# Tuning an antibody against a barstar domain protein

The target is a barstar (barnase inhibitor) domain-containing protein from Micromonosporaceae.

Target sequence: MREAGTVNVVIDGRFILDEADLHRRLAGALGYGPYYCHDLDDLGRRLASGDPRPLQLVWIYAASLRLALGLELYDRYVRTLEEIEATDVGRDWNERFIFRVFE

Starting antibody Fv, with heavy (HC) and light (LC) chains each numbered sequentially: VH: QVQLQQSGAELVRPGASVTLSCKASGYTFDNLEIHWVKQTPVHGLEWIGTIFSAENTAAYNQKFKGKAILTAGKSSSTAYMELRSLTSEDSAVYYCTGFDFRGDYWGQGTLVTVSA VL: DVVMTQTPLSLPVSLGDQASISCRSSQSFSGSYRSRNVHWYLQKPGQSPNLLIYKTSYRASGVPDRFSGSGSGTDFTLKISRVEAEDLGVYFCSQDYRTPITFGGGTKLEIK

A model of the two together, with the target as the first chain:
Amino acid sequence: MREAGTVNVVIDGRFILDEADLHRRLAGALGYGPYYCHDLDDLGRRLASGDPRPLQLVWIYAASLRLALGLELYDRYVRTLEEIEATDVGRDWNERFIFRVFE
Amino acid sequence: QVQLQQSGAELVRPGASVTLSCKASGYTFDNLEIHWVKQTPVHGLEWIGTIFSAENTAAYNQKFKGKAILTAGKSSSTAYMELRSLTSEDSAVYYCTGFDFRGDYWGQGTLVTVSA
Amino acid sequence: DVVMTQTPLSLPVSLGDQASISCRSSQSFSGSYRSRNVHWYLQKPGQSPNLLIYKTSYRASGVPDRFSGSGSGTDFTLKISRVEAEDLGVYFCSQDYRTPITFGGGTKLEIK
């Protein structure tokens, strides 16, 4: 169960070694349990279904994350997350997924 | 609802340092993201840097590295910015601001005047 | 640094007019999703800036629907369909995809 008021998640790309490391960090921060599959498909499915909401996910030093994932995989993650954010258009701010990236 | 309350105006001499504060109320500070922005008539709005309280991590505009030091007090829900080695070019209004799923938050601004 | 160039610097209007403000970035935010890192603010006289539009086209909470944003690549636009007195002030665009976060120079919306 997530703590009340813990809805802003920051991923610092300097400390992410690879895709598996990203998912370990996300699973802990988003409160996903042991049945989380640690891949983009399961991440996307959970976020698209509203688990969790509200949520702001912020990537900082994302150039380092892009280096760790490689350009193609990084772009798939960014595109997927931005598409999920877009599906919340028209919802109240407190029911949205917000995704922000800073290189 | 979230409010950002900034510390009061500062009149300081060149070469001194000053620490500005930005206290968040109505907000859980665990994952507070606070940006600091300088405003002058000549240069407009300039981003100084951002403090991310949950990661205890700051990102800086290279222009302000060494000039500004950003920190946060987690238990006090307060972000701090130290401005070092002040010169007349540091005279400005400084804002703290945040954005998240709860909306856009700006402090009222702190005027810093550096005068010999 | 990404330079955000706003035009015009001053935009005199009559109440009820449509207004349009342009912001051009010095770097393309390639891919339609990355253009979402452009935001618009209004600073009314004597006040702090307030967010109007985030990620190019989403209105912030409480912002009237007469404000709309659009754009992609290097070119971004804020439109006000019917200017009201409360809309007067200085409008800024910003980008936050690349560090440092940068702002446009501002557009002053004022009564003709």

All structures and outcomes here are a model's predictions, plausible but untested by experiment.

## Design 1

With HC F52L, HC T57D and LC Y97H, the modelled interface deteriorates. In the starting antibody, HC Phe52 rests against target Val10, Val58 and Ile60, HC Thr57 also meets Ile60, and LC Tyr97 hydrogen-bonds to target Glu103. The variant cannot be placed reliably, so its contacts are unknown, but a smaller side chain and a new charge may suit that hydrophobic patch poorly. The start remains the incumbent.

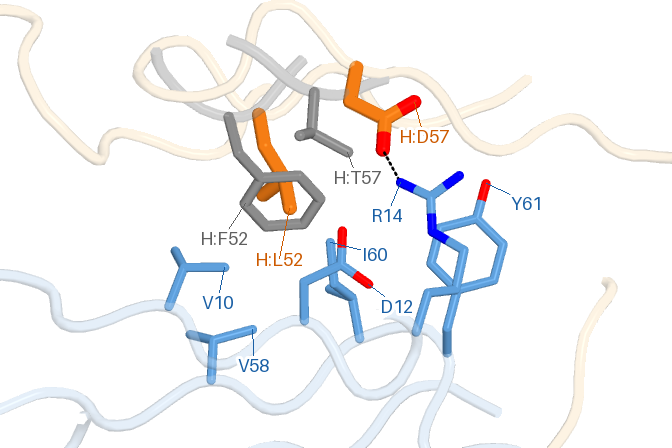
HC F52L and T57D near target Val10, Val58 and Ile60, with old side chains gray, new ones orange and target residues blue. Throughout, dashed lines are the polar contacts of just the one model drawn; the text goes by what most predictions agree on, which may be fewer bonds.

## Design 2

The modelled interface deteriorates under LC Y54Q and K55N. Originally, the framework residue LC Tyr54 leans on target Trp93, while LC Lys55 in CDR-L2 forms a salt bridge with target Glu85 and hydrogen-bonds to the backbone of target Phe99. No dependable arrangement emerges for the variant. Neutral amides probably cannot replace the ring, the charge or both.

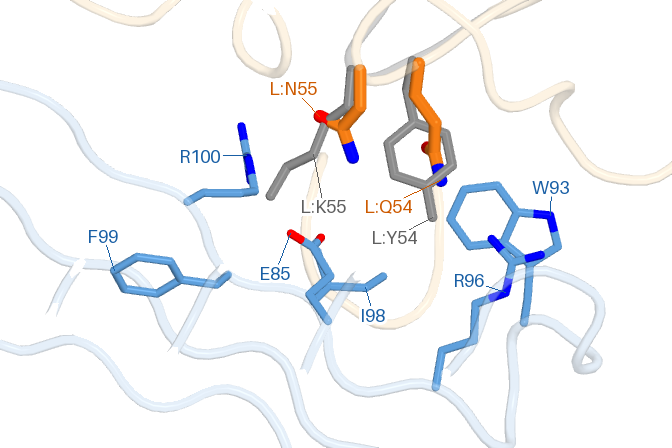
LC Y54Q and K55N, overlaid on the earlier pose, near target Glu85, Trp93 and Phe99.

## Design 3

HC D30H and F99V make the modelled interface deteriorate. HC Asp30 has no lasting contact, but HC Phe99 in CDR-H3 nestles among target Trp93, Ile98 and Arg100, with a backbone hydrogen bond to Gln56. Valine may be too small to fill that space, although the variant's placement is too uncertain to confirm it.

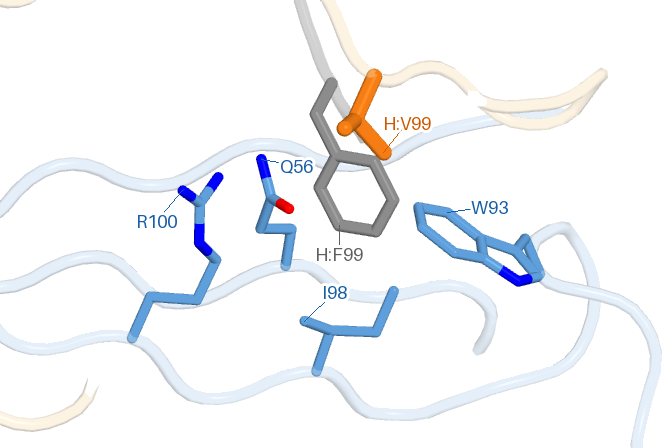
HC F99V among target Gln56, Trp93, Ile98 and Arg100.

## Design 4

Pair HC A58T with F101Y, and the modelled interface improves. In CDR-H3, HC Tyr101 keeps the old ring's contacts with target Val7, Pro54 and Asn94 and adds a backbone-to-backbone hydrogen bond with Asn94. HC Phe99 gains a backbone bond to target Arg100. HC Thr58 only grazes target Arg14 and Tyr61, giving up alanine's backbone bond to Tyr61. A better-seated CDR-H3 may explain the gain, and both mutations enter the incumbent.

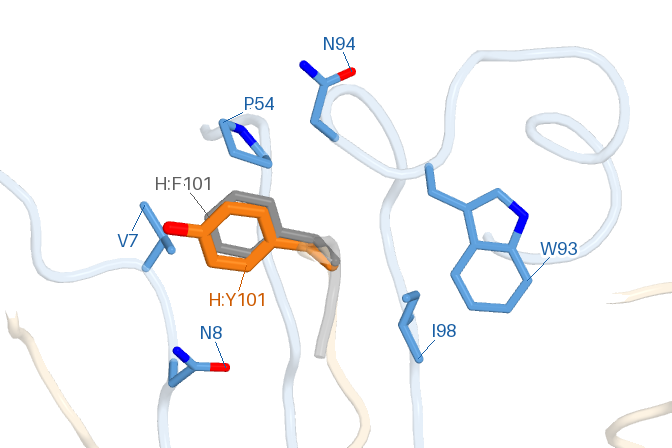
HC F101Y beside target Val7, Pro54 and Asn94.

## Design 5

After HC H35L and LC R36Y, the modelled interface deteriorates. HC His35 brushes target Arg100 in the incumbent, and LC Arg36 in CDR-L1 forms a salt bridge with target Glu85. Neither replacement holds a contact. The cost could come from losing the histidine or accommodating the new side chains, so the salt bridge need not be the cause.

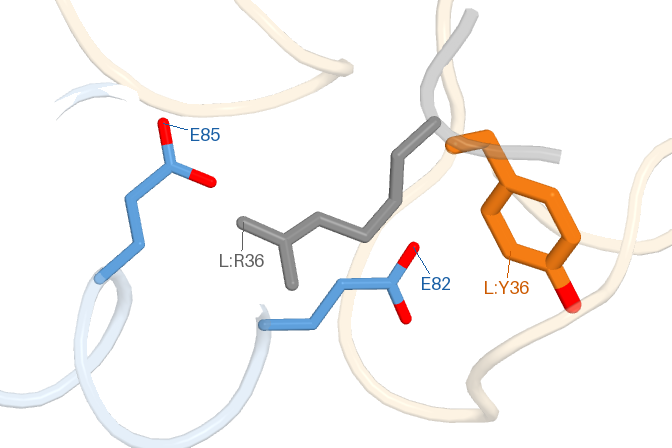
LC R36Y near target Glu82 and Glu85.

## Design 6

LC S32A and Y97R come next, and the modelled interface improves. LC Arg97 in CDR-L3 keeps the backbone pairing with target Glu103, trades tyrosine's other hydrogen bond for a salt bridge to it, and reaches target Val101. LC Thr99 also gains a backbone bond with Glu103, while LC Ala32 finds a contact with target Arg79 that serine lacked. A positive side chain plausibly suits the target's acidic end. Both mutations are carried forward.

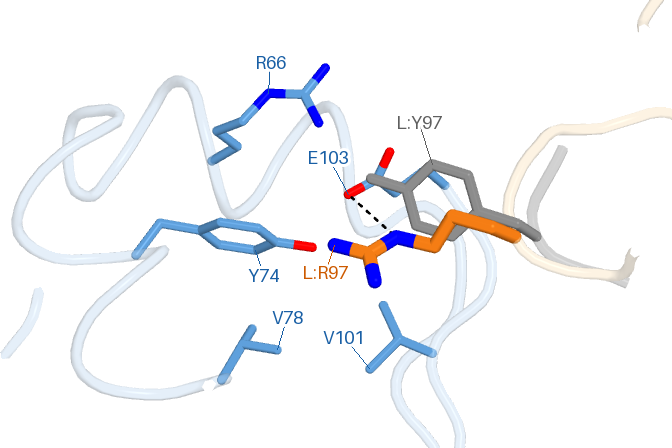
LC Y97R beside target Val101 and Glu103.

## Design 7

The modelled interface improves with HC N31D, LC R36N and LC T56A, which all join the incumbent. The contacts do not explain why. HC Asn31 hydrogen-bonds to the backbone of target Asn8, whereas aspartate merely skims Asn8 and Arg2. LC Asn36 drops arginine's contacts with target Glu82, LC Tyr33 also leaves Glu82, and LC position 56 has no stable partner before or after. Arginine at LC position 36 is apparently dispensable.

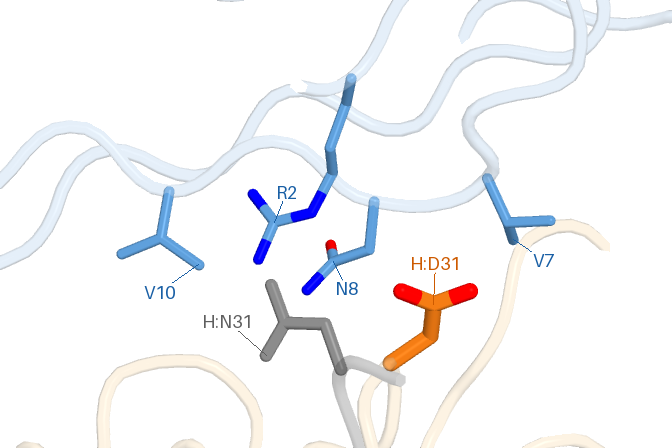
HC N31D near target Arg2 and Asn8.

## Design 8

Under HC D30T, HC D31L and LC A32F, the modelled interface deteriorates sharply. HC position 30 stays unengaged, and HC Leu31 loses the faint contacts with target Arg2 and Asn8. LC Phe32 grazes target Asp75 instead of Val78 and Glu82. Poorly buried hydrophobic groups could be costly, but the contacts hardly account for so large a drop, especially as LC Asp96 gains a salt bridge with target Arg100.

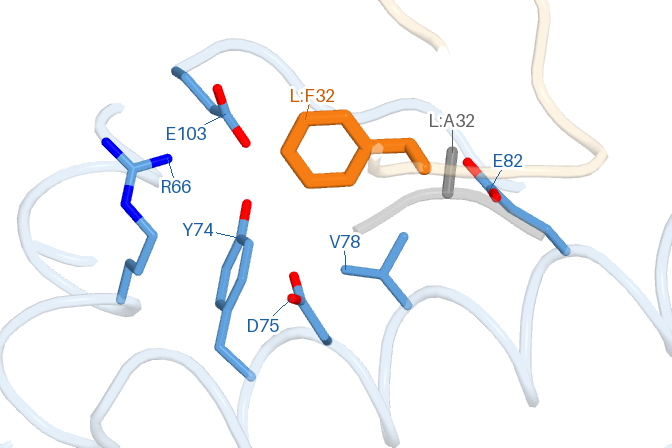
LC A32F near target Asp75, Val78 and Glu82.

## Design 9

LC G31T, Y54H and R97I bring a large deterioration in the modelled interface. LC Ile97 makes only glancing contact with target Val101 and Glu103, losing arginine's salt bridge and backbone pairing, and LC Thr99 loses its backbone bond too. LC His54 meets target Trp93 but lacks tyrosine's hydrogen bond to Glu85, while LC Thr31 slips away from target Asp75 and Val78. The loosened hold on Glu103 is a likely contributor, though it is not tested alone.

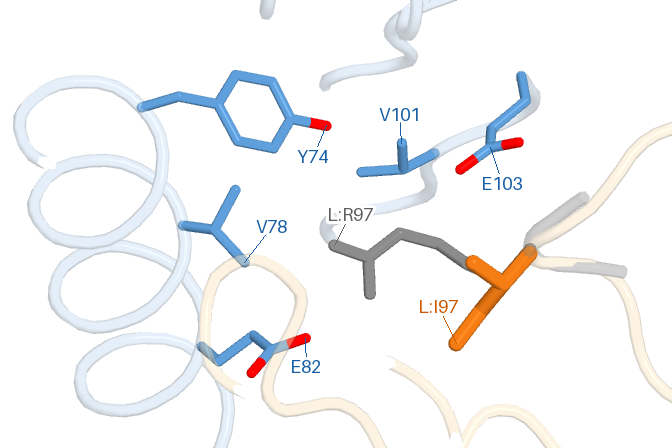
LC R97I beside target Val101 and Glu103.

## Design 10

HC E55Q and D100N turn acids into amides, and the modelled interface deteriorates. HC Gln55 in CDR-H2 gains contact with target Val10 and a hydrogen bond to the backbone of Asn8, while HC Asn100 loses light contacts with target Gln56 and Ile98. Elsewhere, hydrogen bonds vanish from HC Thr58, LC Tyr54 and LC Lys55 to target Tyr61, Glu85 and Phe99, respectively. These wider losses seem to outweigh the local gains.

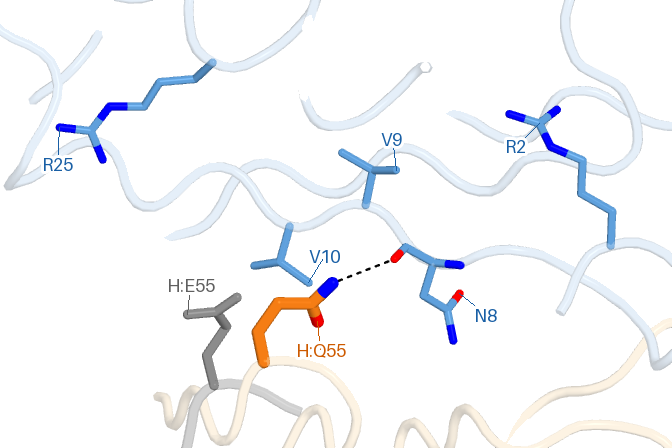
HC E55Q near target Asn8 and Val10.

## Design 11

The modelled interface deteriorates markedly with HC Y101W, HC R102I and LC S35Q. HC Trp101 keeps target Pro54 and Asn94 but exchanges Val7 for Trp93 and Ile98. HC Ile102 newly brushes Trp93, and LC Gln35 settles closer against target Glu82. However, LC Tyr54 and Lys55 lose their hydrogen bonds, and LC Arg97 leaves target Val101. The larger ring may shift the antibody at the light chain's expense.

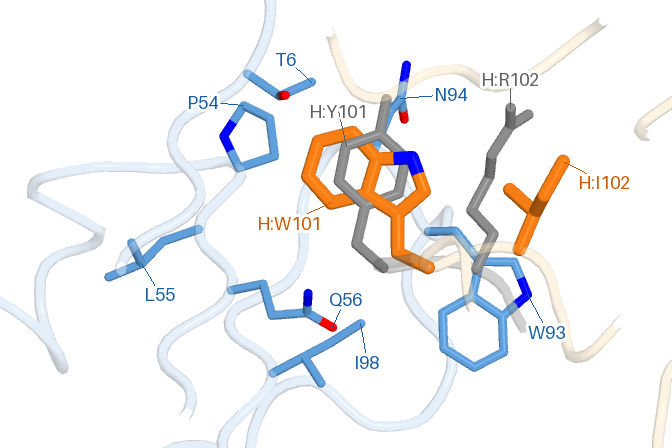
HC Y101W and R102I near target Pro54, Trp93, Asn94 and Ile98.

## Design 12

With HC Y27E and LC S35N, the modelled interface deteriorates substantially. HC position 27 in CDR-H1 has no persistent contact in either form, and LC Asn35 loses only a slight touch on target Glu82. Yet HC Thr58, LC Tyr54 and LC Lys55 again lose hydrogen bonds, despite some gains elsewhere. The effect looks indirect, perhaps because HC Tyr27 supports the shape of its loop.

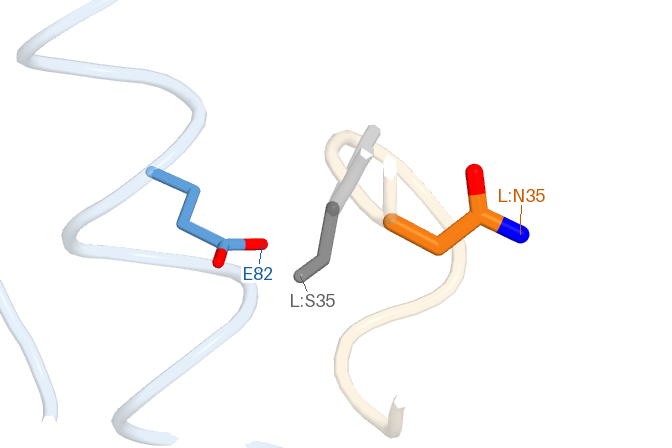
LC N35's mutation, S35N, near target Glu82.

## Design 13

LC G31I, Y33L and N37S leave the modelled interface about the same. Within CDR-L1, LC Ile31 sits more firmly against target Asp75, LC Leu33 loses tyrosine's contact with target Arg79, and LC Ser37 gives up a marginal one with target Glu82. LC Ala32 takes over at Arg79, so the gains and losses may cancel. The incumbent stays.

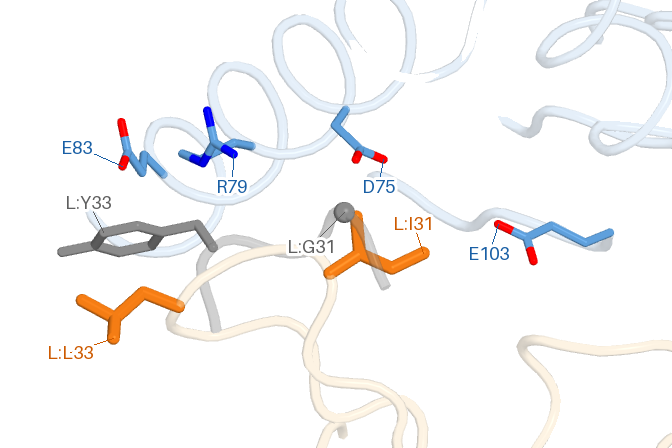
LC Y33L and G31I near target Asp75 and Arg79.

## Design 14

Combining HC D30L, LC Y33S and LC I101K improves the modelled interface, giving a new incumbent. The mutated sites keep their roles: LC Ser33 lies against target Arg79, LC Lys101 meets target Phe102, presumably through its long hydrocarbon stem, and HC Leu30 remains unengaged. Elsewhere, target Trp93 gains a backbone hydrogen bond from HC Asp100 and contact with LC Ser61, and LC Arg98 no longer crowds the like-charged target Arg66. The benefit may lie in overall seating, with no single mutation clearly responsible.

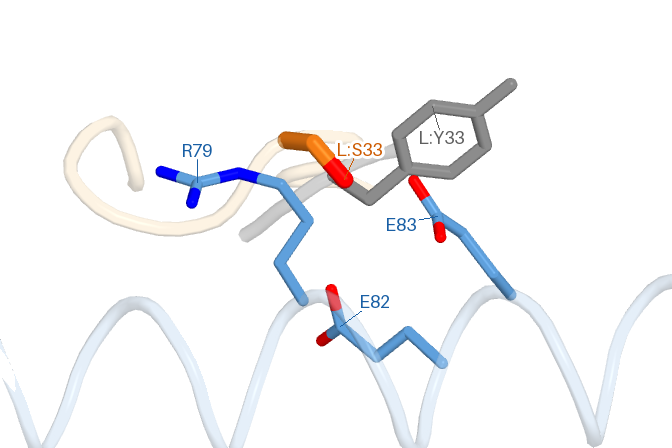
LC Y33S near target Arg79, Glu82 and Glu83.

## Design 15

HC T57L, LC G31I and LC S33L cause the modelled interface to deteriorate. HC Leu57 meets target Ile60 just as threonine does, and LC Ile31 presses on target Asp75, but LC Leu33 loses target Arg79. HC Asp100 and LC Ser61 also let go of target Trp93. A new salt bridge between HC Asp31 and target Arg2 apparently cannot compensate.

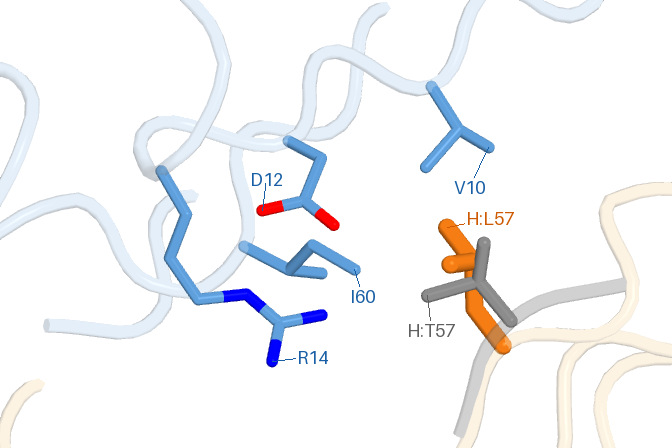
HC T57L near target Val10 and Ile60.

## Design 16

When LC G31I and S33L come with LC S35V, the modelled interface deteriorates. LC Leu33 contacts target Glu82 in place of Arg79, while neither LC Ile31 nor Val35 finds a steady partner. HC Tyr101 slides from target Val7 to Thr6, and the same Trp93 contacts disappear as in design 15. Extra hydrophobic bulk in CDR-L1 may disturb the fit farther away.

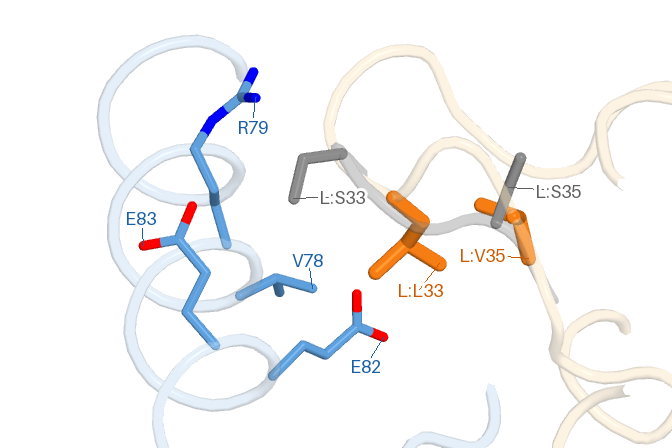
LC S33L and S35V near target Arg79 and Glu82.

## Design 17

The modelled interface deteriorates following HC D100E, LC R34I and LC D96E. LC Glu96 keeps target Phe102 and adds a salt bridge with target Arg100. But HC Glu100 loses the backbone bond to target Trp93 and only skims Gln56, and LC Ile34 loses a light contact with target Glu82. Once more, an added charge pair seems insufficient to offset changes elsewhere.

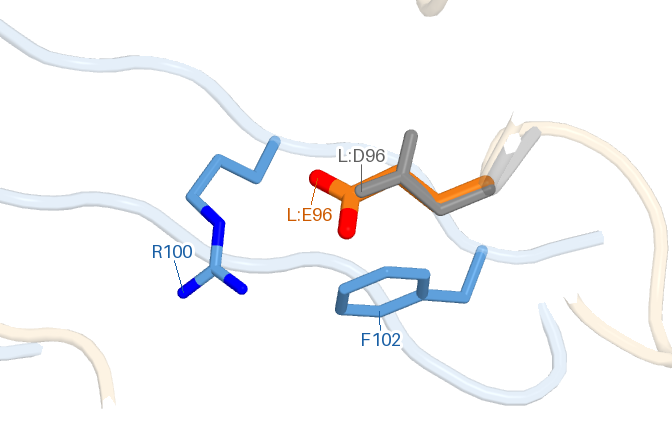
LC D96E beside target Arg100 and Phe102.

## The resulting antibody

Design 14 is the best overall, with a confidently modelled interface that improves greatly on the start. It carries HC D30L, N31D, A58T and F101Y, plus LC S32A, Y33S, R36N, T56A, Y97R and I101K.

Final sequence: VH: QVQLQQSGAELVRPGASVTLSCKASGYTFLDLEIHWVKQTPVHGLEWIGTIFSAENTTAYNQKFKGKAILTAGKSSSTAYMELRSLTSEDSAVYYCTGFDYRGDYWGQGTLVTVSA VL: DVVMTQTPLSLPVSLGDQASISCRSSQSFSGASRSNNVHWYLQKPGQSPNLLIYKASYRASGVPDRFSGSGSGTDFTLKISRVEAEDLGVYFCSQDRRTPKTFGGGTKLEIK

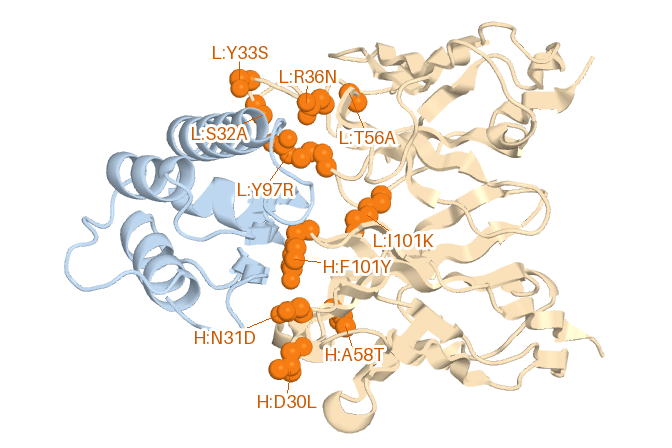
The final complex, with the target pale blue, the binder pale orange and side chains that differ from the start as orange spheres.

## What this target wants

The predictions favor aromatic side chains on the heavy chain: HC Phe99 against target Trp93 and Arg100, HC Tyr101 against target Val7, Pro54 and Asn94, and HC Phe52 on target Val10 and Ile60. They also favor keeping HC Asp100, whose backbone bonds to Trp93.

Around these, the preferred contacts are largely polar. LC Arg97 forms salt bridges with target Glu82 and Glu103, and LC Arg98 and Thr99 reinforce the hold on Glu103. LC Tyr54 and Lys55 engage target Glu85, while HC Glu33 pairs with target Arg100. In CDR-L1, small residues suffice at LC positions 32 and 33.

The predictions disfavor designs that shrink HC Phe52 or Phe99, enlarge HC Tyr101 to tryptophan, replace LC Tyr54 or Lys55, or put isoleucine at LC position 97. Designs with added hydrophobic bulk in CDR-L1 at best break even. Because mutations come in groups, each preference is an inference. The broader pattern is that a new local contact seldom pays when established hydrogen bonds elsewhere are lost.